# Fitting a nanobody to a Bacteroidales four helix bundle protein

How does a binder cover greasy side chains without stranding the charges beside them? This largely helical site on a four helix bundle protein from Bacteroidales mixes phenylalanine, methionine and tryptophan with charged residues that are costly to take out of water.

Target sequence: MVAIKQGERQAEKQDERQAEKQGGKQGERQGEKKVLGDTTDWHDLYFYQKADAVYQLTFVFCQRFLPPYGDRTLDQMVQAARSGKQNIVEGIEDGKTSTEMELKLLNVARSSLQELREDYHDFLHTRGLCLWDKQHPRYDKMLTFCRSHNTFEYYAPMKEKWNAEEFCNTMITLCHLTDRMMCKYLDFLQKQFVEQGGIKERMYAARTGYRQEQDRLLATLKAENQALRAENNALKAEIEVLKQERE

Starting nanobody sequence: DVQLVESGGGSVQAGGSLRLSCAASGKVYLILAMGWFRQAPGKEREGVAAGLRGGDNTYYADSVKGRFTVSLDNAENTVYLQMNSLKPEDTALYYCAAERLFSFDPFETDSYDYWGQGTQVTVSS

In silico complex, binder last:
């Protein structure tokens, strides 16, 4: 009992340290670039790369192991994977002007990845397949590979060779590691947001006075356009009535 | 695009010890694991010990557990095999190997693309 708990605790500490080390270095470097100059391409973020690999692999999983159409589980899993990836993209783009929005959207992405992780776990459970832990002979090799390989190209050679149990355990691990990397990045952003008093938001607010005036003008023009279209349609109808009266 | 150079083989009496080393050069970033295989005359090549690059995990064949220790120096890209309490059954040609393709089996030969030329270990009765 005690030895098992110590082993689990020690493995959890090792996993946390490895994920924190990768996520921390990535998060600090990427966050600093975004504050100093907003030319960072989200394709270079390691957690985005992992989320993209998760999305592509989930598509492969669903094709191989789920019914080909009309399957609610297939739709749910693909949607969760896509949402995870897309909310990272939107979070990074909105983060150019608002750290608060970046924090919110990245947390939505994390929720989508957690939902996907549960879908893979449910697949294992409902089919009597094993969820691996540190005592499983394949766990450590899987975890080590997933920690150090971010892009789909590293997983592509195995995507058709994995059985369902291997596939699910790899995906659960990738979802977890992506979440841990995002946590480190979000911790860095949250710290900067508090220390800088929302400087991006203040700079954006200073710029948006001109945009607010333009948005008001656009709304006015749209309303006028709708009124003119309604008047035009009324006139067309009146012309048609007048044409029928001459006949 | 990865080269492996082994050293340390030789002859020893039963109960003795030997230490093998293998240095990798070239595109070492391709390597997932480094380890040792052996082939006795008339037998198939078998996995002996392996270590994961970038981790602390090691794997051993049942026949060598407790007697052999594999270690991996990531800074030098060198794998070592300390062989203690050697038996005549350990007589074989020992190959250093490096894994490029992922496999859940640490001794899946097809995942090991890079091989040394082998070094002979002979254990006398």
């Amino acid at each position: 009992m005690v030895a098992i708990k110590q082993g689990e605790r020690q493995a959890e500490k090792q996993d946390e340290r490895q994920a924190e080390k990768q996520g921390g270095k990535q998060g600090e470097r990427q966050g600093e670039k975004k504050v100093l100059g907003d030319t960072t391409d989200w394709h270079d973020l390691y957690f985005y790369q992992k989320a993209d690999a998760v999305y592509q692999l989930t598509f492969v999983f669903c094709q191989r192991f789920l019914p080909p159409y009309g399957d609610r589980t297939l739709d749910q899993m693909v949607q969760a994977a896509r949402s995870g990836k897309q909310n990272i993209v939107e979070g990074i783009e909105d983060g150019k002007t608002s750290t608060e929005m970046e924090l919110k959207l990245l947390n939505v992405a994390r929720s989508s990845l957690q939902e996907l992780r549960e879908d893979y776990h449910d697949f294992l459970h409902t089919r009597g397949l094993c969820l691996w832990d540190k005592q499983h002979p394949r766990y450590d090799k899987m975890l080590t590979f997933c920690r150090s390989h971010n892009t789909f190209e590293y997983y592509a050679p195995m995507k058709e060779k994995w059985n369902a149990e291997e596939f699910c355990n790899t995906m659960i691990t990738l979802c977890h590691l992506t979440d841990r990397m995002m946590c480190k990045y979000l911790d860095f952003l949250q710290k900067q947001f508090v220390e800088q008093g929302g400087i991006k938001e203040r700079m954006y607010a200073a710029r948006t006075g001109y945009r607010q005036e333009q948005d008001r003008l656009l709304a006015t023009l749209k309303a006028e356009n709708q009124a003119l279209r309604a008047e035009n349609n009324a006139l067309k109808a009146e012309i048609e009535v007048l044409k029928q009266e001459r006949e | 695009d990865v080269q492996l150079v082994e050293s340390g083989g030789g002859s020893v009496q039963a109960g003795g010890s030997l230490r093998l080393s293998c240095a990798a050069s070239g595109k070492v970033y391709l390597i997932l694991a480094m380890g040792w295989f052996r082939q006795a005359p008339g037998k198939e090549r078998e996995g002996v010990a392996a270590g994961l690059r970038g981790g602390d995990n090691t794997y051993y064949a049942d026949s060598v557990k407790g007697r052999f220790t594999v270690s991996l120096d990531n800074a030098e890209n060198t794998v070592y095999l300390q062989m203690n309490s050697l038996k005549p059954e350990d007589t074989a040609l020992y190959y250093c190997a490096a894994e490029r393709l992922f496999s859940f089996d640490p001794f899946e030969t097809d995942s090991y693309d890079y091989w040394g030329q082998g070094t002979q270990v002979t254990v006398s009765s």

All structures and binding effects here are predicted by computation, and none is measured in a laboratory. Numbering runs sequentially along each chain and follows no antibody scheme. Every mutation is made in the nanobody, on the best design so far, called the incumbent.

## p.Tyr29Phe and p.Leu32Phe

In the binder's CDR1 loop, Tyr29 has no steady target contact, while Leu32 rests against the target's Phe145. Would a variant with p.Tyr29Phe and p.Leu32Phe bind better or worse than the starting design?

Better, by prediction, and both mutations are kept. Phe29 remains uninvolved, but Phe32 reaches target Lys141, Thr144 and Phe145. The broader ring plausibly covers more helix, although neither mutation is tested alone.

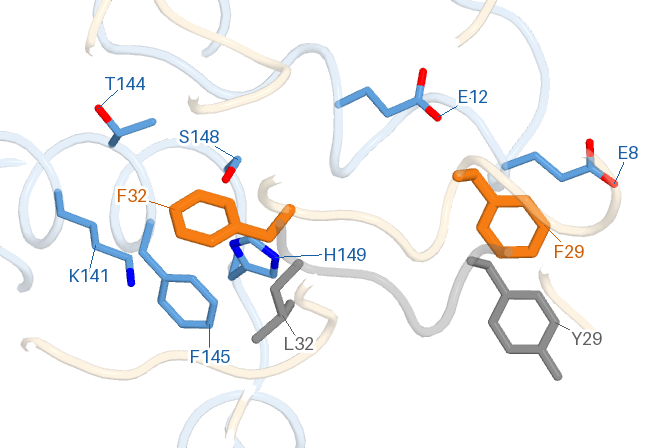
p.Leu32Phe and p.Tyr29Phe, with old side chains gray, new ones orange, and target residues, including Lys141, Thr144 and Phe145, blue. The close-ups each come from a single predicted structure, whose polar contacts are dashed; the text follows the consensus of the predictions, so the two can differ.

## p.Phe29Tyr and p.Phe102His

Binder Phe29 has no regular partner, whereas Phe102 in CDR3 nestles among target Lys141, Met142, Phe145 and Met158. Say we introduce p.Phe29Tyr and p.Phe102His: gain, loss, or no real change in binding?

A large predicted loss, with no reliable bound arrangement. Polar histidine probably suits this greasy patch poorly, though the paired mutations prevent firm blame.

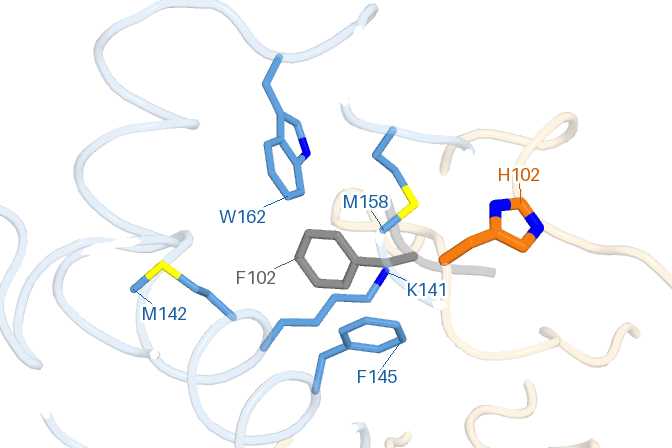
p.Phe102His overlaid on the incumbent's pose, with target Lys141, Met142, Phe145 and Met158.

## p.Gly54Arg

Gly54 in CDR2 makes no lasting target contact. Does p.Gly54Arg make the association less stable?

Yes, the modelled association is far less stable, and the binder cannot be placed with confidence. A long, positively charged side chain may be hard to accommodate here.

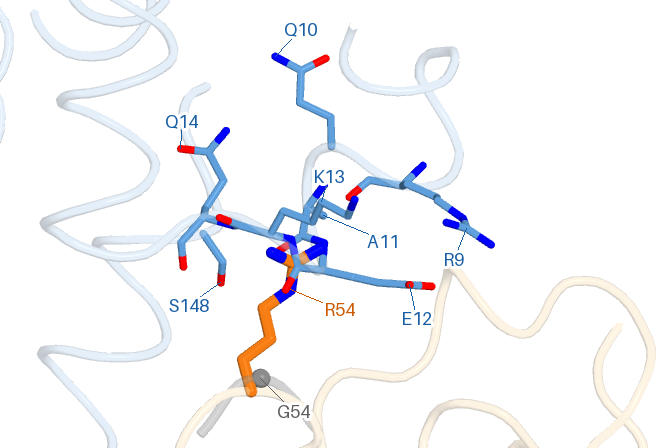
p.Gly54Arg overlaid on the incumbent's pose, with target Arg9 through Gln14 and Ser148.

## p.Phe107Leu

Phe107 in CDR3 also lacks a steady target partner. Does the p.Phe107Leu variant lose affinity?

Yes, predicted affinity falls sharply, and no convincing complex emerges. Target contacts do not explain this; the ring may support the loop's shape.

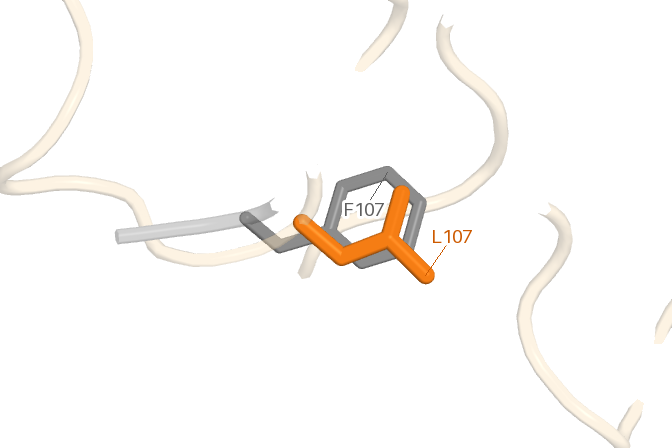
p.Phe107Leu overlaid on the incumbent's pose, with no target residue close enough to draw.

## p.Arg53Gly

Arg53 in CDR2 has no consistent hold on the target. Does p.Arg53Gly reduce affinity?

Yes, it greatly reduces computed affinity and leaves the pose uncertain. No lost contact accounts for that, but glycine could make the loop too flexible.

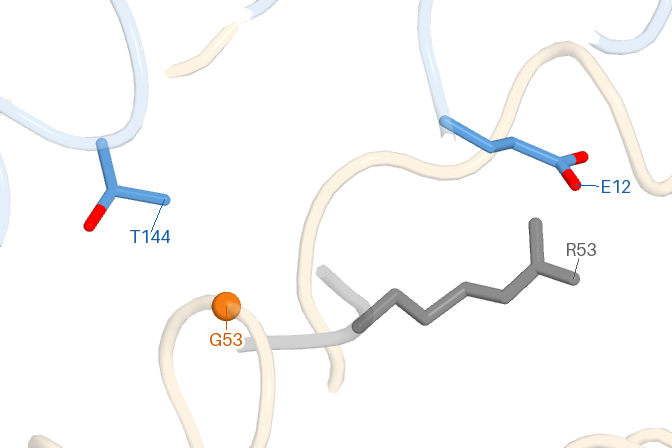
p.Arg53Gly overlaid on the incumbent's pose, with target Glu12 and Thr144.

## p.Gly54Ile

The incumbent still has Gly54, with no steady contact. Would the p.Gly54Ile variant bind better or worse?

Better, in the model, and it becomes the incumbent. Ile54 meets target Thr144 as the pose shifts, while binder Asn57 stops packing against target Asp140. A compact hydrophobic group beside threonine's methyl may outweigh that loss.

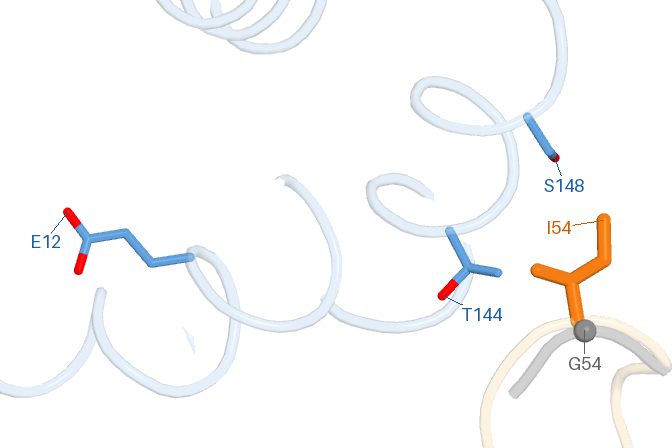
p.Gly54Ile with target Glu12, Thr144 and Ser148.

## p.Arg100Val and p.Pro106Thr

In CDR3, Arg100 has no stable target contact and Pro106 only grazes target Lys141. Say we make p.Arg100Val and p.Pro106Thr: gain, loss, or no real change?

A predicted gain in binding, so both are carried forward. Val100 and Thr106 touch no more than their predecessors, but the pose shifts and binder Asp105 gains a salt bridge to target Arg138. The benefit may come indirectly through the loop, and cannot be assigned to either mutation.

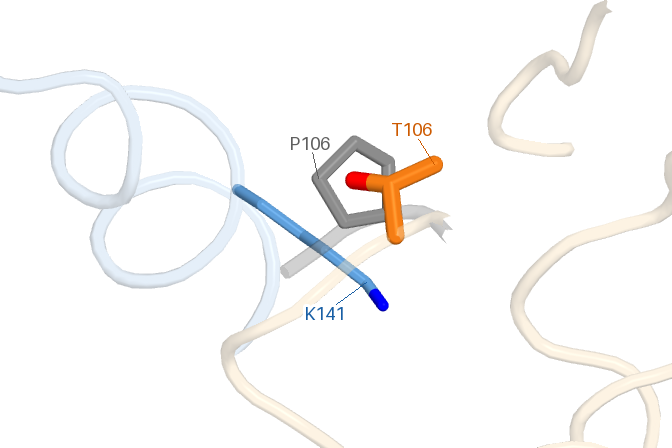
p.Pro106Thr with target Lys141, the old binder overlaid on the new pose.

## p.Phe32Ser

Binder Phe32 now lies against target Lys141, Thr144, Phe145 and His149. Does p.Phe32Ser destabilize the association?

Yes, the computed association is much less stable, with no trustworthy pose. Small, polar serine presumably cannot replace a ring spanning four residues.

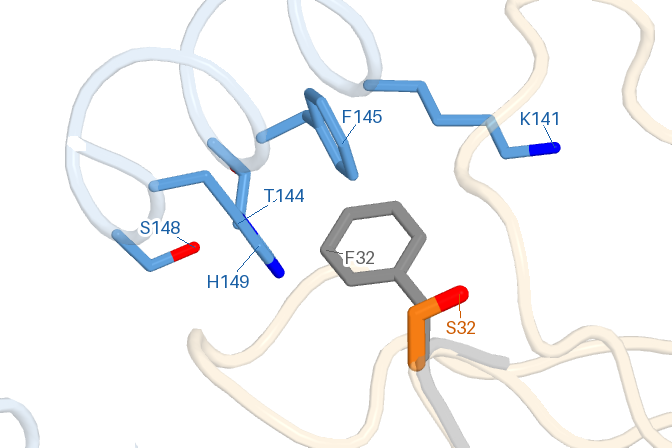
p.Phe32Ser overlaid on the incumbent's pose, with target Lys141, Thr144, Phe145 and His149.

## p.Phe102Ile

Binder Phe102 still sits among target Lys141, Met142, Phe145 and Met158. Does the p.Phe102Ile variant lose affinity?

Yes, much of its predicted affinity goes, and its placement is unresolved. Isoleucine is hydrophobic too, so the ring's size and flat shape probably matter.

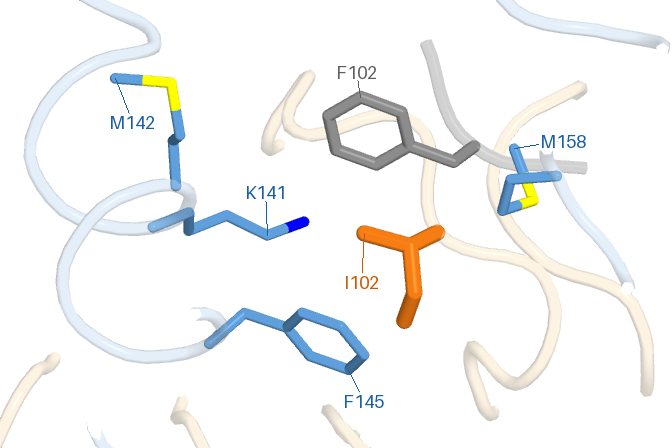
p.Phe102Ile with target Lys141, Met142, Phe145 and Met158.

## p.Leu52Met

Leu52 in CDR2 presses against target Lys141 and Thr144. Does p.Leu52Met reduce affinity?

Yes, modelled affinity drops steeply. The binder shifts, and Met52 retains only Lys141. Flexible, unbranched methionine seems to fill this space less well than leucine.

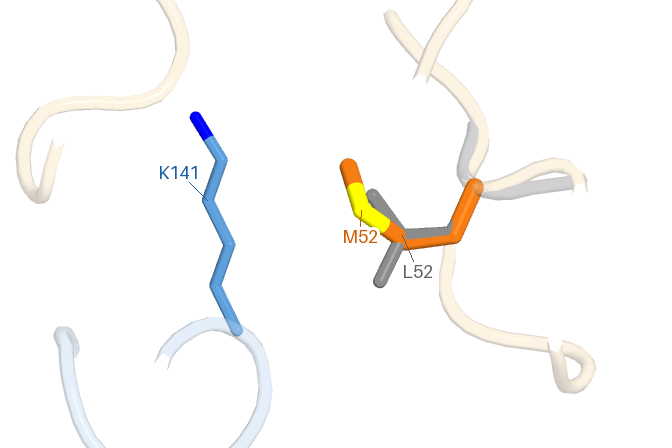
p.Leu52Met with target Lys141, the old binder overlaid on the new pose.

## p.Asp105Leu

Asp105 in CDR3 forms the salt bridge with target Arg138. Would the p.Asp105Leu variant bind better or worse than the incumbent?

Far worse, by prediction, and no dependable pose remains. Leucine cannot pair with arginine's charge, which suggests that the bridge matters.

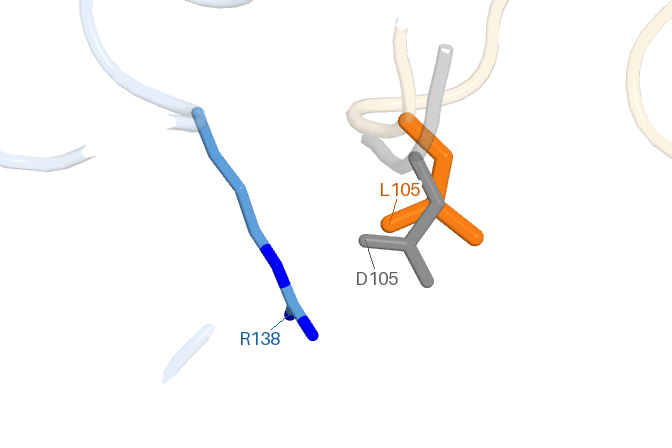
p.Asp105Leu with target Arg138.

## p.Phe32Val

Binder Phe32 covers target Lys141, Thr144, Phe145 and His149. Say we introduce p.Phe32Val: gain, loss, or no real change?

A large loss in computed binding. Val32 has no steady contact, and in the shifted pose binder Phe102 leaves target Met142. Binder Ile54 gains a backbone hydrogen bond to target Ser148, and binder Leu101 meets target Lys161, without making up the difference. Valine appears too short to stand in for the ring.

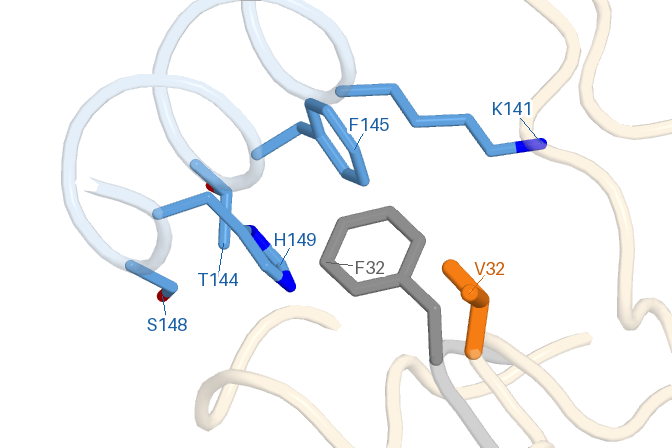
p.Phe32Val with target Lys141, Thr144, Phe145 and His149.

## p.Leu30Ser

Leu30 in CDR1 makes no persistent target contact. Does p.Leu30Ser make the association less stable?

No, the predicted association becomes more stable, and this variant takes over as incumbent. Ser30 has no steady partner either, so contacts offer no explanation. Serine may simply suit a loop position facing water.

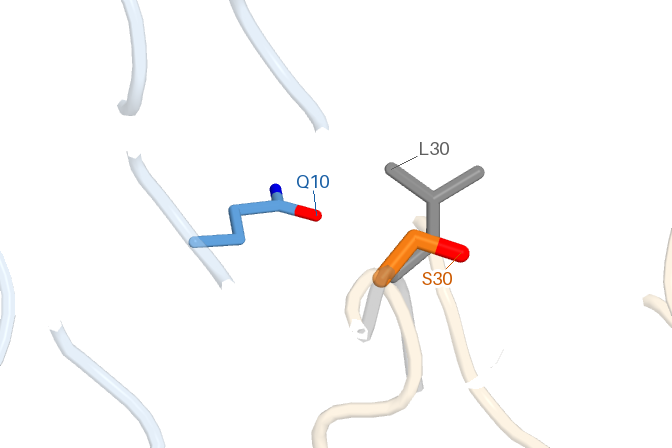
p.Leu30Ser with target Gln10, the old binder overlaid on the new pose.

## p.Phe29Ser

Binder Phe29 remains without a regular target partner. Does the p.Phe29Ser variant lose affinity?

No, predicted affinity is roughly preserved, and the incumbent stays. Ser29 is equally uninvolved, suggesting that this position needs no ring.

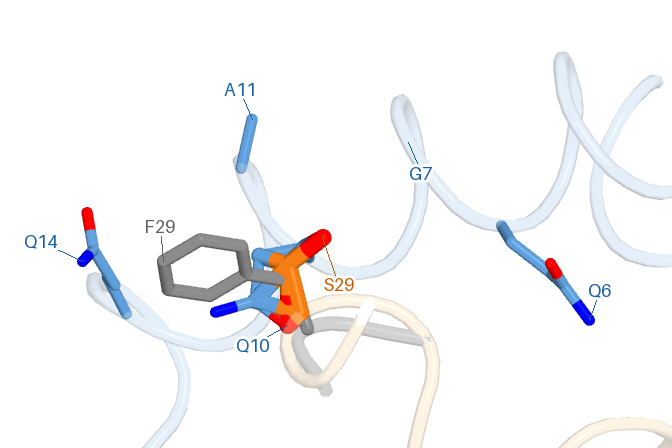
p.Phe29Ser with target Gln6, Gln10 and Gln14.

## p.Tyr59Ser

Tyr59 in CDR2, hydrogen-bonded to the backbone of target Lys141 in the starting design, now only brushes that residue and Asp140. Does p.Tyr59Ser reduce affinity?

Yes, expected affinity falls heavily, and the bound position becomes uncertain. Such light contacts hardly explain this; the ring may brace the neighbouring binder loops.

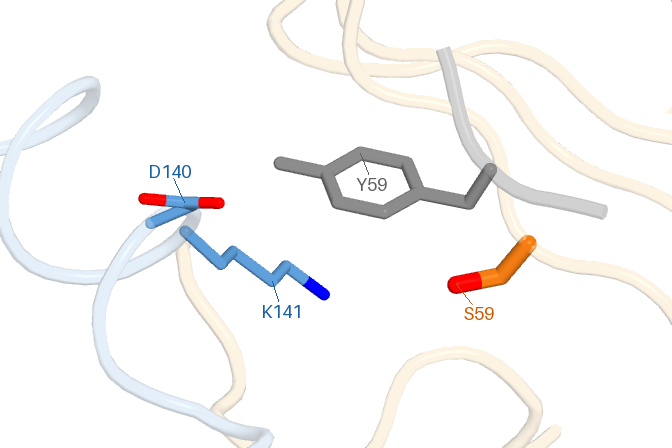
p.Tyr59Ser with target Asp140 and Lys141.

## p.Phe29Trp and p.Asp56Tyr

Neither Phe29 in CDR1 nor Asp56 in CDR2 steadily touches the target. Would a variant with p.Phe29Trp and p.Asp56Tyr bind better or worse?

Neither; modelled binding is about the same, and the incumbent stays. The pose shifts, but neither new ring finds a lasting partner, which may be why the added bulk brings nothing.

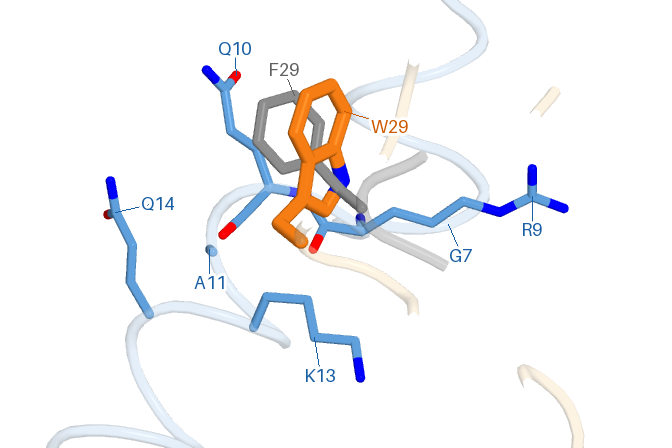
p.Phe29Trp with target Arg9, Gln10, Lys13 and Gln14.

## What this target wants from a binder

The best design carries p.Tyr29Phe, p.Leu30Ser, p.Leu32Phe, p.Gly54Ile, p.Arg100Val and p.Pro106Thr. It is predicted to bind far better than the start, through a confidently modelled interface.

Final sequence: DVQLVESGGGSVQAGGSLRLSCAASGKVFSIFAMGWFRQAPGKEREGVAAGLRIGDNTYYADSVKGRFTVSLDNAENTVYLQMNSLKPEDTALYYCAAEVLFSFDTFETDSYDYWGQGTQVTVSS

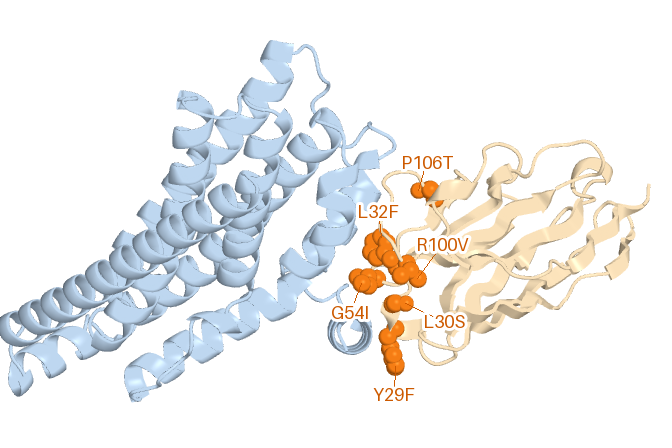
The final complex, with the target pale blue, the binder pale orange, and side chains that differ from the start as orange spheres.

The predictions favor an aromatic core. Binder Phe32 covers target Lys141, Thr144, Phe145 and His149, while binder Phe102 fits against Lys141, Met142, Phe145 and Met158. Binder Phe104, never mutated here, contacts target Trp132, Arg138, Met142, Trp162 and Glu166.

Around these rings, the favored design places branched hydrophobic side chains: Leu52 on target Lys141 and Thr144, Ile54 now on target Ser148, and the untested Leu101 on target Pro157 and Met158. Acidic groups answer the positive charges, binder Glu99 pairing with target Lys141 and binder Asp105 with target Arg138. Binder Ser103 and Asp105 also form backbone hydrogen bonds with that lysine.

The predictions disfavor smaller or polar replacements at binder positions 32 and 102, methionine at 52, arginine at 54, and leucine in place of the acid at 105. They also favor keeping the binder's Arg53, Tyr59 and Phe107. Position 29 tolerates change, but scant contact with the target does not by itself make a residue safe to replace.